Side-chain substitutions in a minibinder against a deaminase

The target is 2-iminobutanoate/2-iminopropanoate deaminase from Burkholderiales.

Target sequence: MAGHPLNPASVCAPLGPYSQGVLTEGAGRWLHIAGQVGVSSEGELAQGFEAQAHAAWRNIQAMLEAAGMNAGDLVKVVTYVTDESQLPLLGPVRMAYLGEARPAATLVVVRALARPQWLIEVEASAYKPA

Starting binder sequence: SKERERLKRKAVLIYEVSYEEASTSLKIFLKTYKNLSEIEKKGYIEYILYSLEQMEIAAKKYKELQ

This is the structural model for those sequences.
Amino acid sequence: MAGHPLNPASVCAPLGPYSQGVLTEGAGRWLHIAGQVGVSSEGELAQGFEAQAHAAWRNIQAMLEAAGMNAGDLVKVVTYVTDESQLPLLGPVRMAYLGEARPAATLVVVRALARPQWLIEVEASAYKPA
Amino acid sequence: SKERERLKRKAVLIYEVSYEEASTSLKIFLKTYKNLSEIEKKGYIEYILYSLEQMEIAAKKYKELQ
Repeated sequence: MAGHPLNPASVCAPLGPYSQGVLTEGAGRWLHIAGQVGVSSEGELAQGFEAQAHAAWRNIQAMLEAAGMNAGDLVKVVTYVTDESQLPLLGPVRMAYLGEARPAATLVVVRALARPQWLIEVEASAYKPA
Repeated sequence: SKERERLKRKAVLIYEVSYEEASTSLKIFLKTYKNLSEIEKKGYIEYILYSLEQMEIAAKKYKELQ
């Protein structure tokens, strides 16, 4: 189980399924996941925003599994999107993979990702105590 | 008090955001559900339920501050 969610009254309560912070202490294993785009292990780009978002999250899930971790070990997630009109689709997509996990989170709309056909990129960090 | 009014405003904000998320997600789900995979349906259903629960928690908190 990842560290302790930290949501003090001195900051606004989270406005979605995330934490304002996640505090970790002690020995453990960290996994830092490079930004995942909507490209499969076969190199196929998913068609459309929702499909790319699910593909990116499947890649996050695969990275966690490779490290012997799961979504409950997520500490921080950062999401980059290129089209603000697609933002209403993100909550349902993320929830499909987060379950009860509430990592710290950032979401930004950017002008572009490294390739113009990439509509979303998700990076994350996970922690599992010893 | 100022603290009570601050806490009331926080409860209202959470309620409104959660309502918007539940409403928007439900509308999208109803328009698209016949073409969604099981994982996609799960995401919509769980997010809508989460949002409704946040509305309920916020409304209860607001009533406690009256």

All structures and changes in binding described here come from computation, not from measurement.

1. Changing Glu46 to Asp in the binder's second helix leaves predicted binding about level with the starting design, which serves as the reference. Either acid only grazes target Met95, so the shorter chain has little to lose. Nearby, binder Ile39 shifts from target Ala96 to Tyr97, and binder Lys42 loses its hydrogen bond to the Ala96 backbone, at no evident cost.

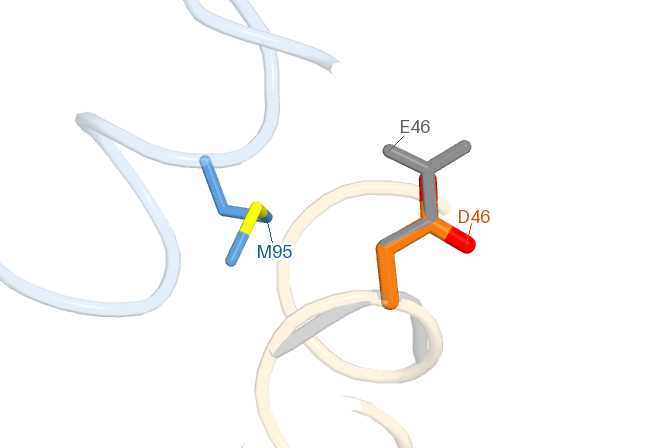
Glu46 to Asp beside target Met95, with the old side chain gray, the new one orange and target residues blue. Throughout, dashed lines are the polar contacts of just the one model drawn; the text counts only contacts that most of the models share.

2. With Lys10 to Gln, in the first helix, predicted affinity increases. The lysine merely brushes target Ala9, Val11 and Ala13, whereas glutamine packs against Cys12 and hydrogen-bonds to the backbone of Ala13. A shorter, neutral amide probably suits this loop, where the main chain offers a polar partner. This mutant becomes the reference.

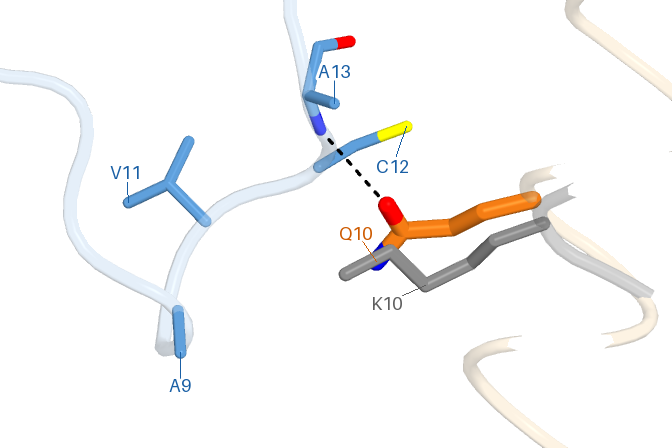
Lys10 to Gln, with target Ala9, Val11, Cys12 and Ala13.

3. Ile39 to Met, in the second helix, scores about the same as the reference and is not kept. Isoleucine lies against target His54 and Ala96, while the unbranched methionine retains only Ala96. Binder Glu40 also ceases to sit close to the like-charged target Glu50, but the changes have no clear net effect.

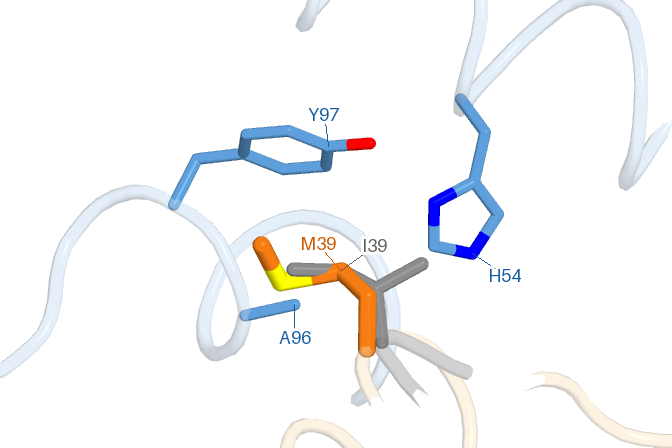
Ile39 to Met, with target His54, Ala96 and Tyr97.

4. Predicted binding is weaker for Tyr44 to Val, also in the second helix. Tyrosine hydrogen-bonds to target Glu50 and rests on Pro92; the small, branched valine keeps only the proline contact. Binder Ile39 and Lys42 lose their contacts as well. The missing hydrogen bond, the missing ring or the disturbed neighbours could each contribute, and this mutant cannot separate them.

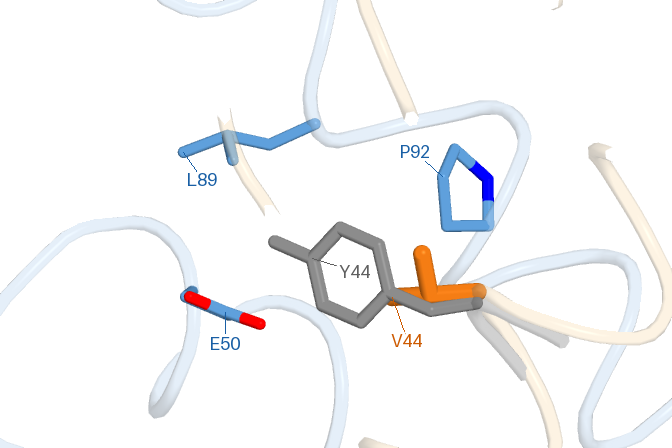
Tyr44 to Val, with target Glu50, Leu89 and Pro92.

5. Tyr44 to Phe makes no appreciable difference to predicted affinity, and tyrosine stays. Phenylalanine still covers target Pro92 but has no hydroxyl to offer Glu50. That hydrogen bond therefore appears dispensable, and valine's deficit more likely reflects the loss of a broad aromatic side chain.

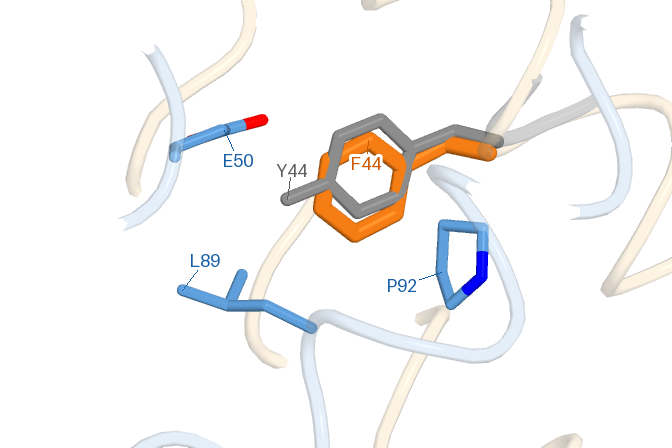
Tyr44 to Phe, with target Glu50, Leu89 and Pro92.

6. The Tyr50 to Gly mutant is predicted to bind worse. From the second helix, tyrosine spans target Gly16, Pro17 and Met95 and hydrogen-bonds to the Gly16 backbone. Glycine makes no lasting contact, and binder Ile39 also leaves target His54. The loss of packing is a likely cause, although glycine can also destabilize a helix.

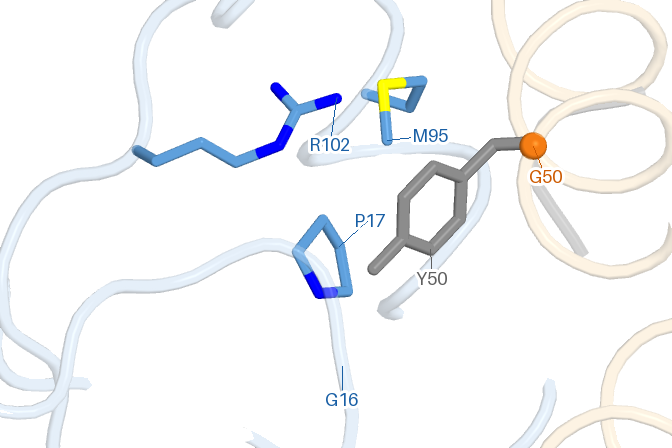
Tyr50 to Gly, with target Gly16, Pro17, Met95 and Arg102.

7. For Arg6 to His, near the start of the first helix, the predicted effect is neutral. Arginine reaches the backbone of target Ala9 with a hydrogen bond, while the shorter histidine finds no stable partner. The bond seems to contribute little, and the reference stands.

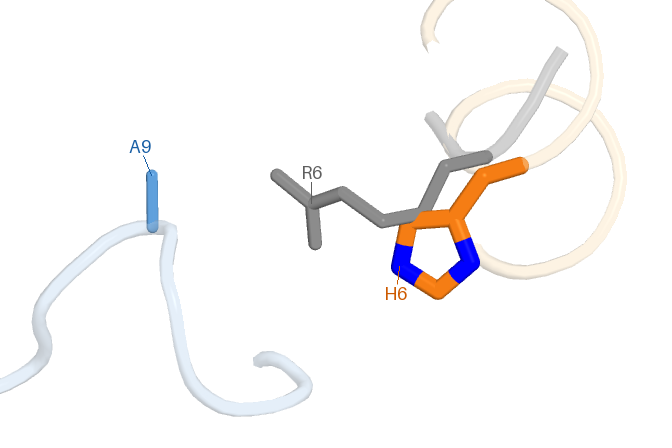
Arg6 to His, with target Ala9.

8. Replacing Tyr47 with Met in the second helix leaves predicted affinity essentially unchanged, so the substitution is not adopted. Methionine fits against the same target residues as tyrosine: Pro17, Gly91, Pro92 and Met95. Elsewhere, binder Glu46 settles onto target Met95 and binder Ile39 parts from His54. A flexible nonpolar chain can apparently stand in for the ring on this hydrophobic patch.

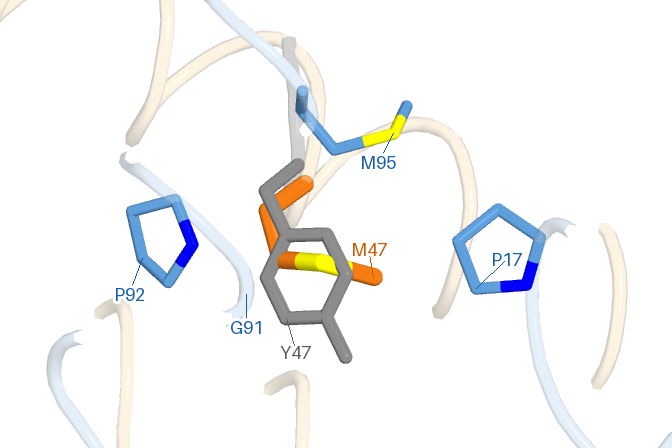
Tyr47 to Met, with target Pro17, Gly91, Pro92 and Met95.

9. Arg6 to Lys scores on a par with the reference and is set aside. Lysine preserves the positive charge but only skims target Ala9, without the backbone hydrogen bond. As with histidine, giving up that bond carries no clear penalty.

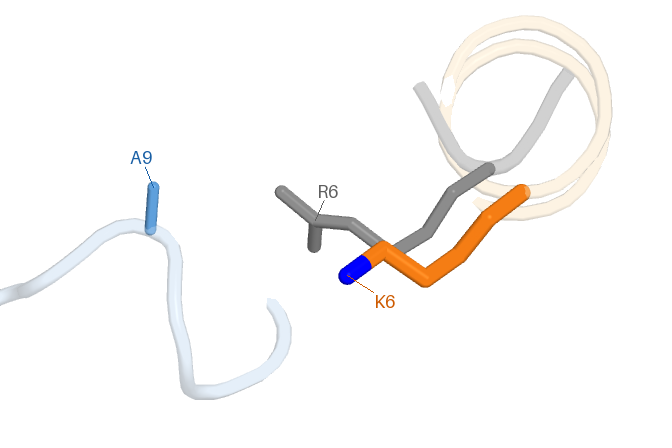
Arg6 to Lys, with target Ala9.

10. Predicted binding holds steady with Leu13 to Met in the first helix, and leucine is retained. Both side chains pack against target Leu15, which suggests that a nonpolar group of this size serves whether branched or not. Binder Ile39 again loses touch with target His54.

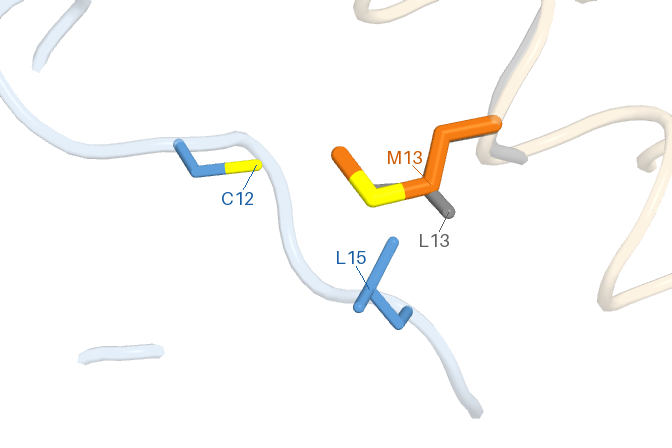
Leu13 to Met, with target Cys12 and Leu15.

11. The Arg6 to Pro mutant is predicted to bind about as well as the reference, which remains in place. Proline gives up the hydrogen bond to target Ala9 and forms no regular contact of its own. It usually disrupts helices, but may be tolerated this close to the beginning of one.

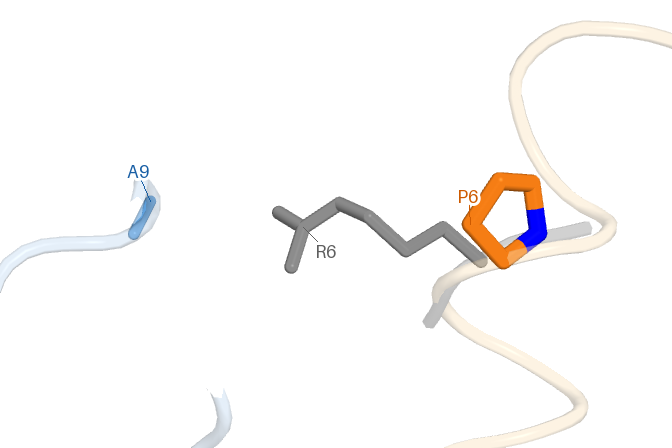
Arg6 to Pro, with target Ala9.

12. Tyr50 to Ala scores below the reference. In place of the ring's packing and its hydrogen bond to target Gly16, the methyl group makes only glancing contact with target Met95 and Arg102. Alanine favors helices, so its shortfall alongside glycine's points to lost side-chain interactions more than to a loosened backbone.

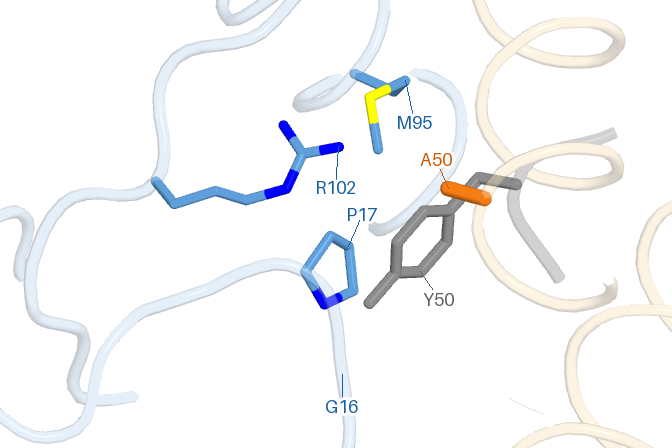
Tyr50 to Ala, with target Gly16, Pro17, Met95 and Arg102.

13. Predicted affinity decreases when Tyr47 is changed to Arg. Arginine touches the same target residues, Pro17, Gly91, Pro92 and Met95, and the loss of binder Ile39's contact with His54 also occurs with methionine here, so contacts alone do not explain the result. A plausible reason is the cost of stripping water from a charged group on a nonpolar surface, a cost that tyrosine and methionine largely avoid.

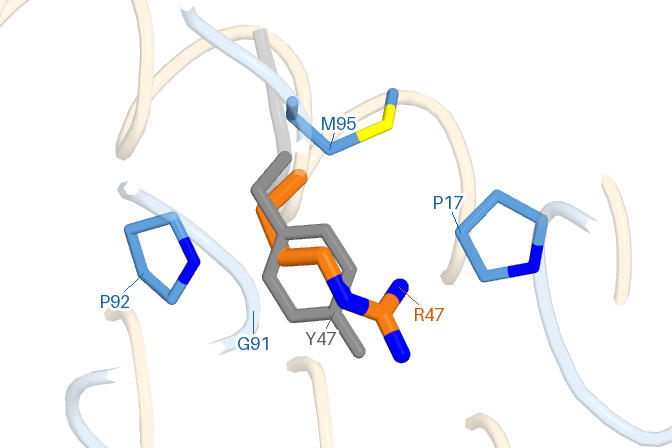
Tyr47 to Arg, with target Pro17, Gly91, Pro92 and Met95.

14. Ile39 to Leu has no clear effect on predicted binding and is not carried forward. Leucine keeps target Ala96 and exchanges His54 for Tyr97. Binder Lys42 loses its hydrogen bond to Ala96, while binder Glu40 is no longer close to target Glu50. Position 39 seems to accept several hydrophobic shapes.

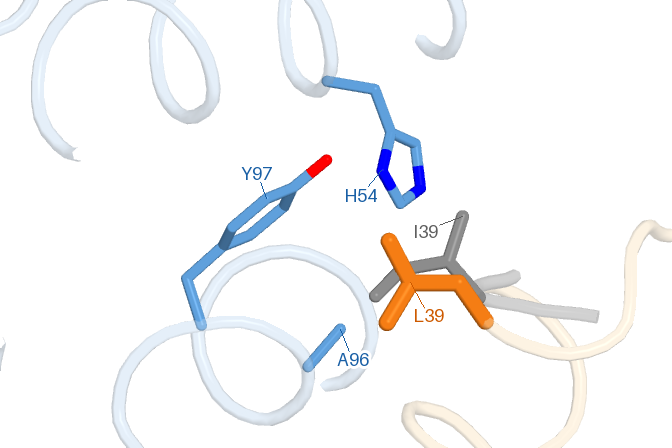
Ile39 to Leu, with target His54, Ala96 and Tyr97.

15. Shortening Ile14 to Val in the first helix gives much the same predicted affinity, and isoleucine stays. Both residues lie at the fringe of target Ala13, Pro14 and Leu15, so removing one carbon probably sacrifices little packing.

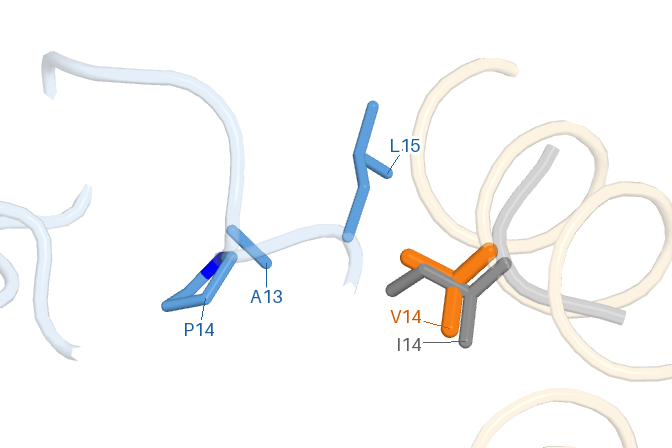
Ile14 to Val, with target Ala13, Pro14 and Leu15.

16. Glu46 to Asp, now in the Gln10 background, again scores level with the reference and is not kept. Contact with target Met95 remains marginal. Binder Ile39 loses target His54 and Ala96, and binder Lys42 its bond to Ala96. The same losses accompany Tyr44 to Val, so they are unlikely to account for that mutant's decline by themselves.

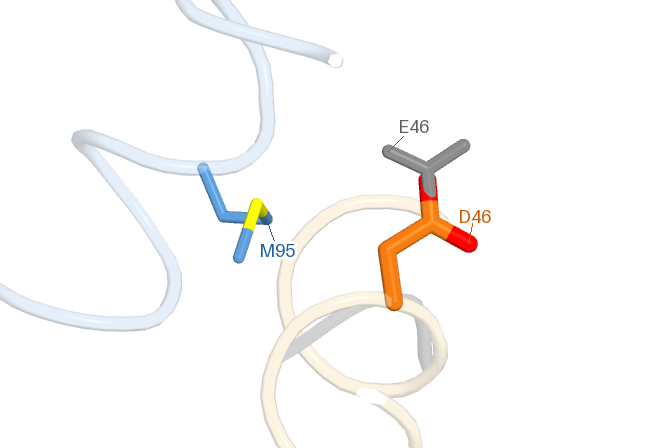
Glu46 to Asp, with target Met95.

17. The predicted effect of Glu40 to Gln, in the second helix, is negligible, and the reference is unchanged. Glutamine preserves the packing on target His54 while removing a negative charge near target Glu50. Relieving repulsion can help an interface, but this pair may already be screened by water.

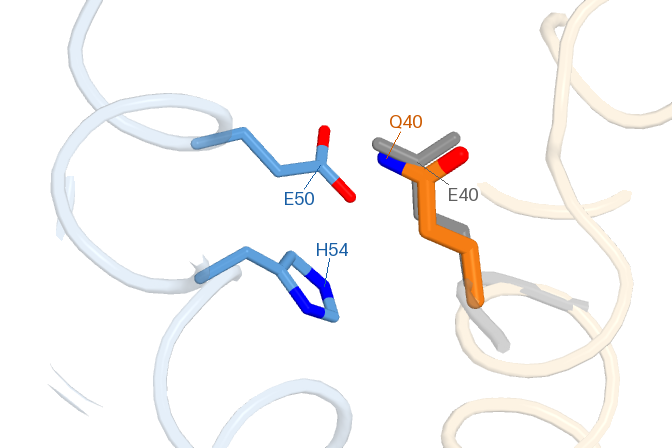
Glu40 to Gln, with target Glu50 and His54.

18. With Tyr50 to Phe, predicted binding is comparable to the reference, so tyrosine remains. The ring still covers target Gly16, Pro17 and Met95, although the hydrogen bond to Gly16 is gone, as is binder Ile39's contact with His54. Set beside glycine and alanine, this suggests that the ring's bulk matters more than its hydroxyl.

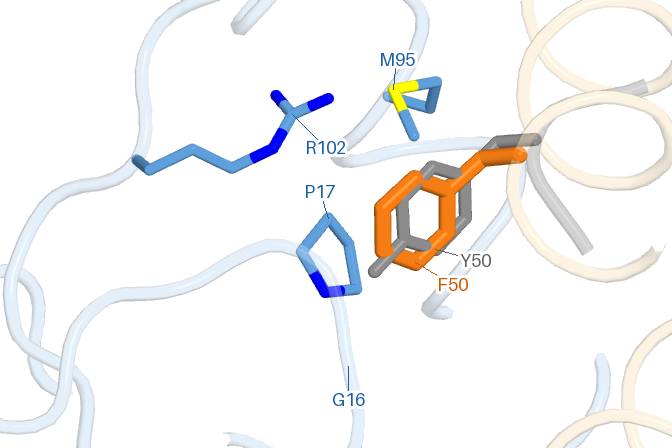
Tyr50 to Phe, with target Gly16, Pro17, Met95 and Arg102.

19. Ser51 to Tyr, in the second helix, is predicted to bind better. Serine has no persistent contact with the target, but tyrosine reaches the loop, packing on Gly16 and Pro17 and hydrogen-bonding to the backbone of Leu15. Binder Ile39 loses target His54 once more. The gain probably comes from covering more of the loop, though the shares of ring and hydroxyl are untested. This mutant becomes the reference.

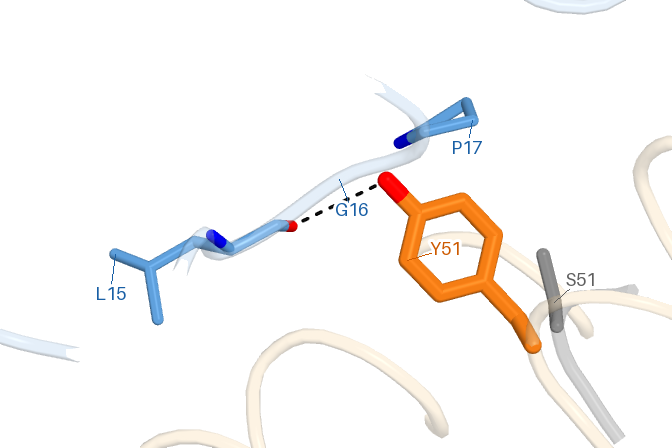
Ser51 to Tyr, with target Leu15, Gly16 and Pro17.

The best design combines Lys10 to Gln with Ser51 to Tyr, and its predicted binding is far stronger than that of the starting design.

Final binder sequence: SKERERLKRQAVLIYEVSYEEASTSLKIFLKTYKNLSEIEKKGYIEYILYYLEQMEIAAKKYKELQ

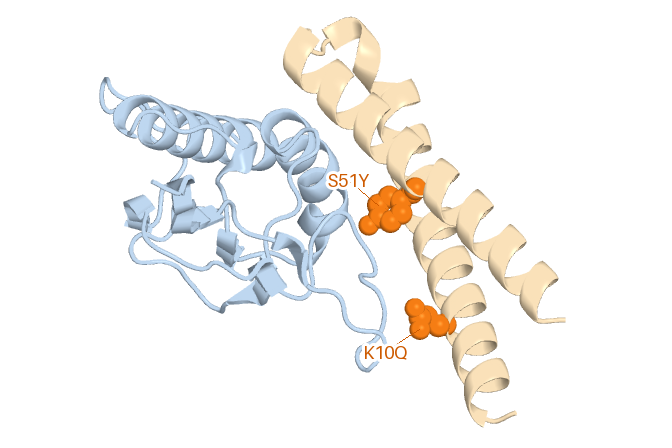
The final complex, with the target pale blue, the binder pale orange and the side chains that differ from the start as orange spheres.

For this target, the predictions favor large, uncharged side chains along the binder's second helix, facing the Gly16–Pro17 loop and the helical surface around Pro92 and Met95. Binder positions 44 and 50 do well with either Tyr or Phe, position 47 with Tyr or Met, and position 51 with Tyr. On the first helix, Gln is preferred to Lys at position 10, and Leu or Met at 13 covers target Leu15. Both favorable substitutions add packing and a backbone hydrogen bond along the target loop from Cys12 to Pro17.

Binder positions 6, 14, 39, 40 and 46 tolerate the alternatives tried without a predicted gain. Binder Thr24 and Ile28 pack against target Pro88, and Ile28 also against Leu89, but their preferences are untested. The changes to avoid, according to the predictions, are small residues in place of the rings at 44 and 50, and a charged arginine on the nonpolar patch beneath 47.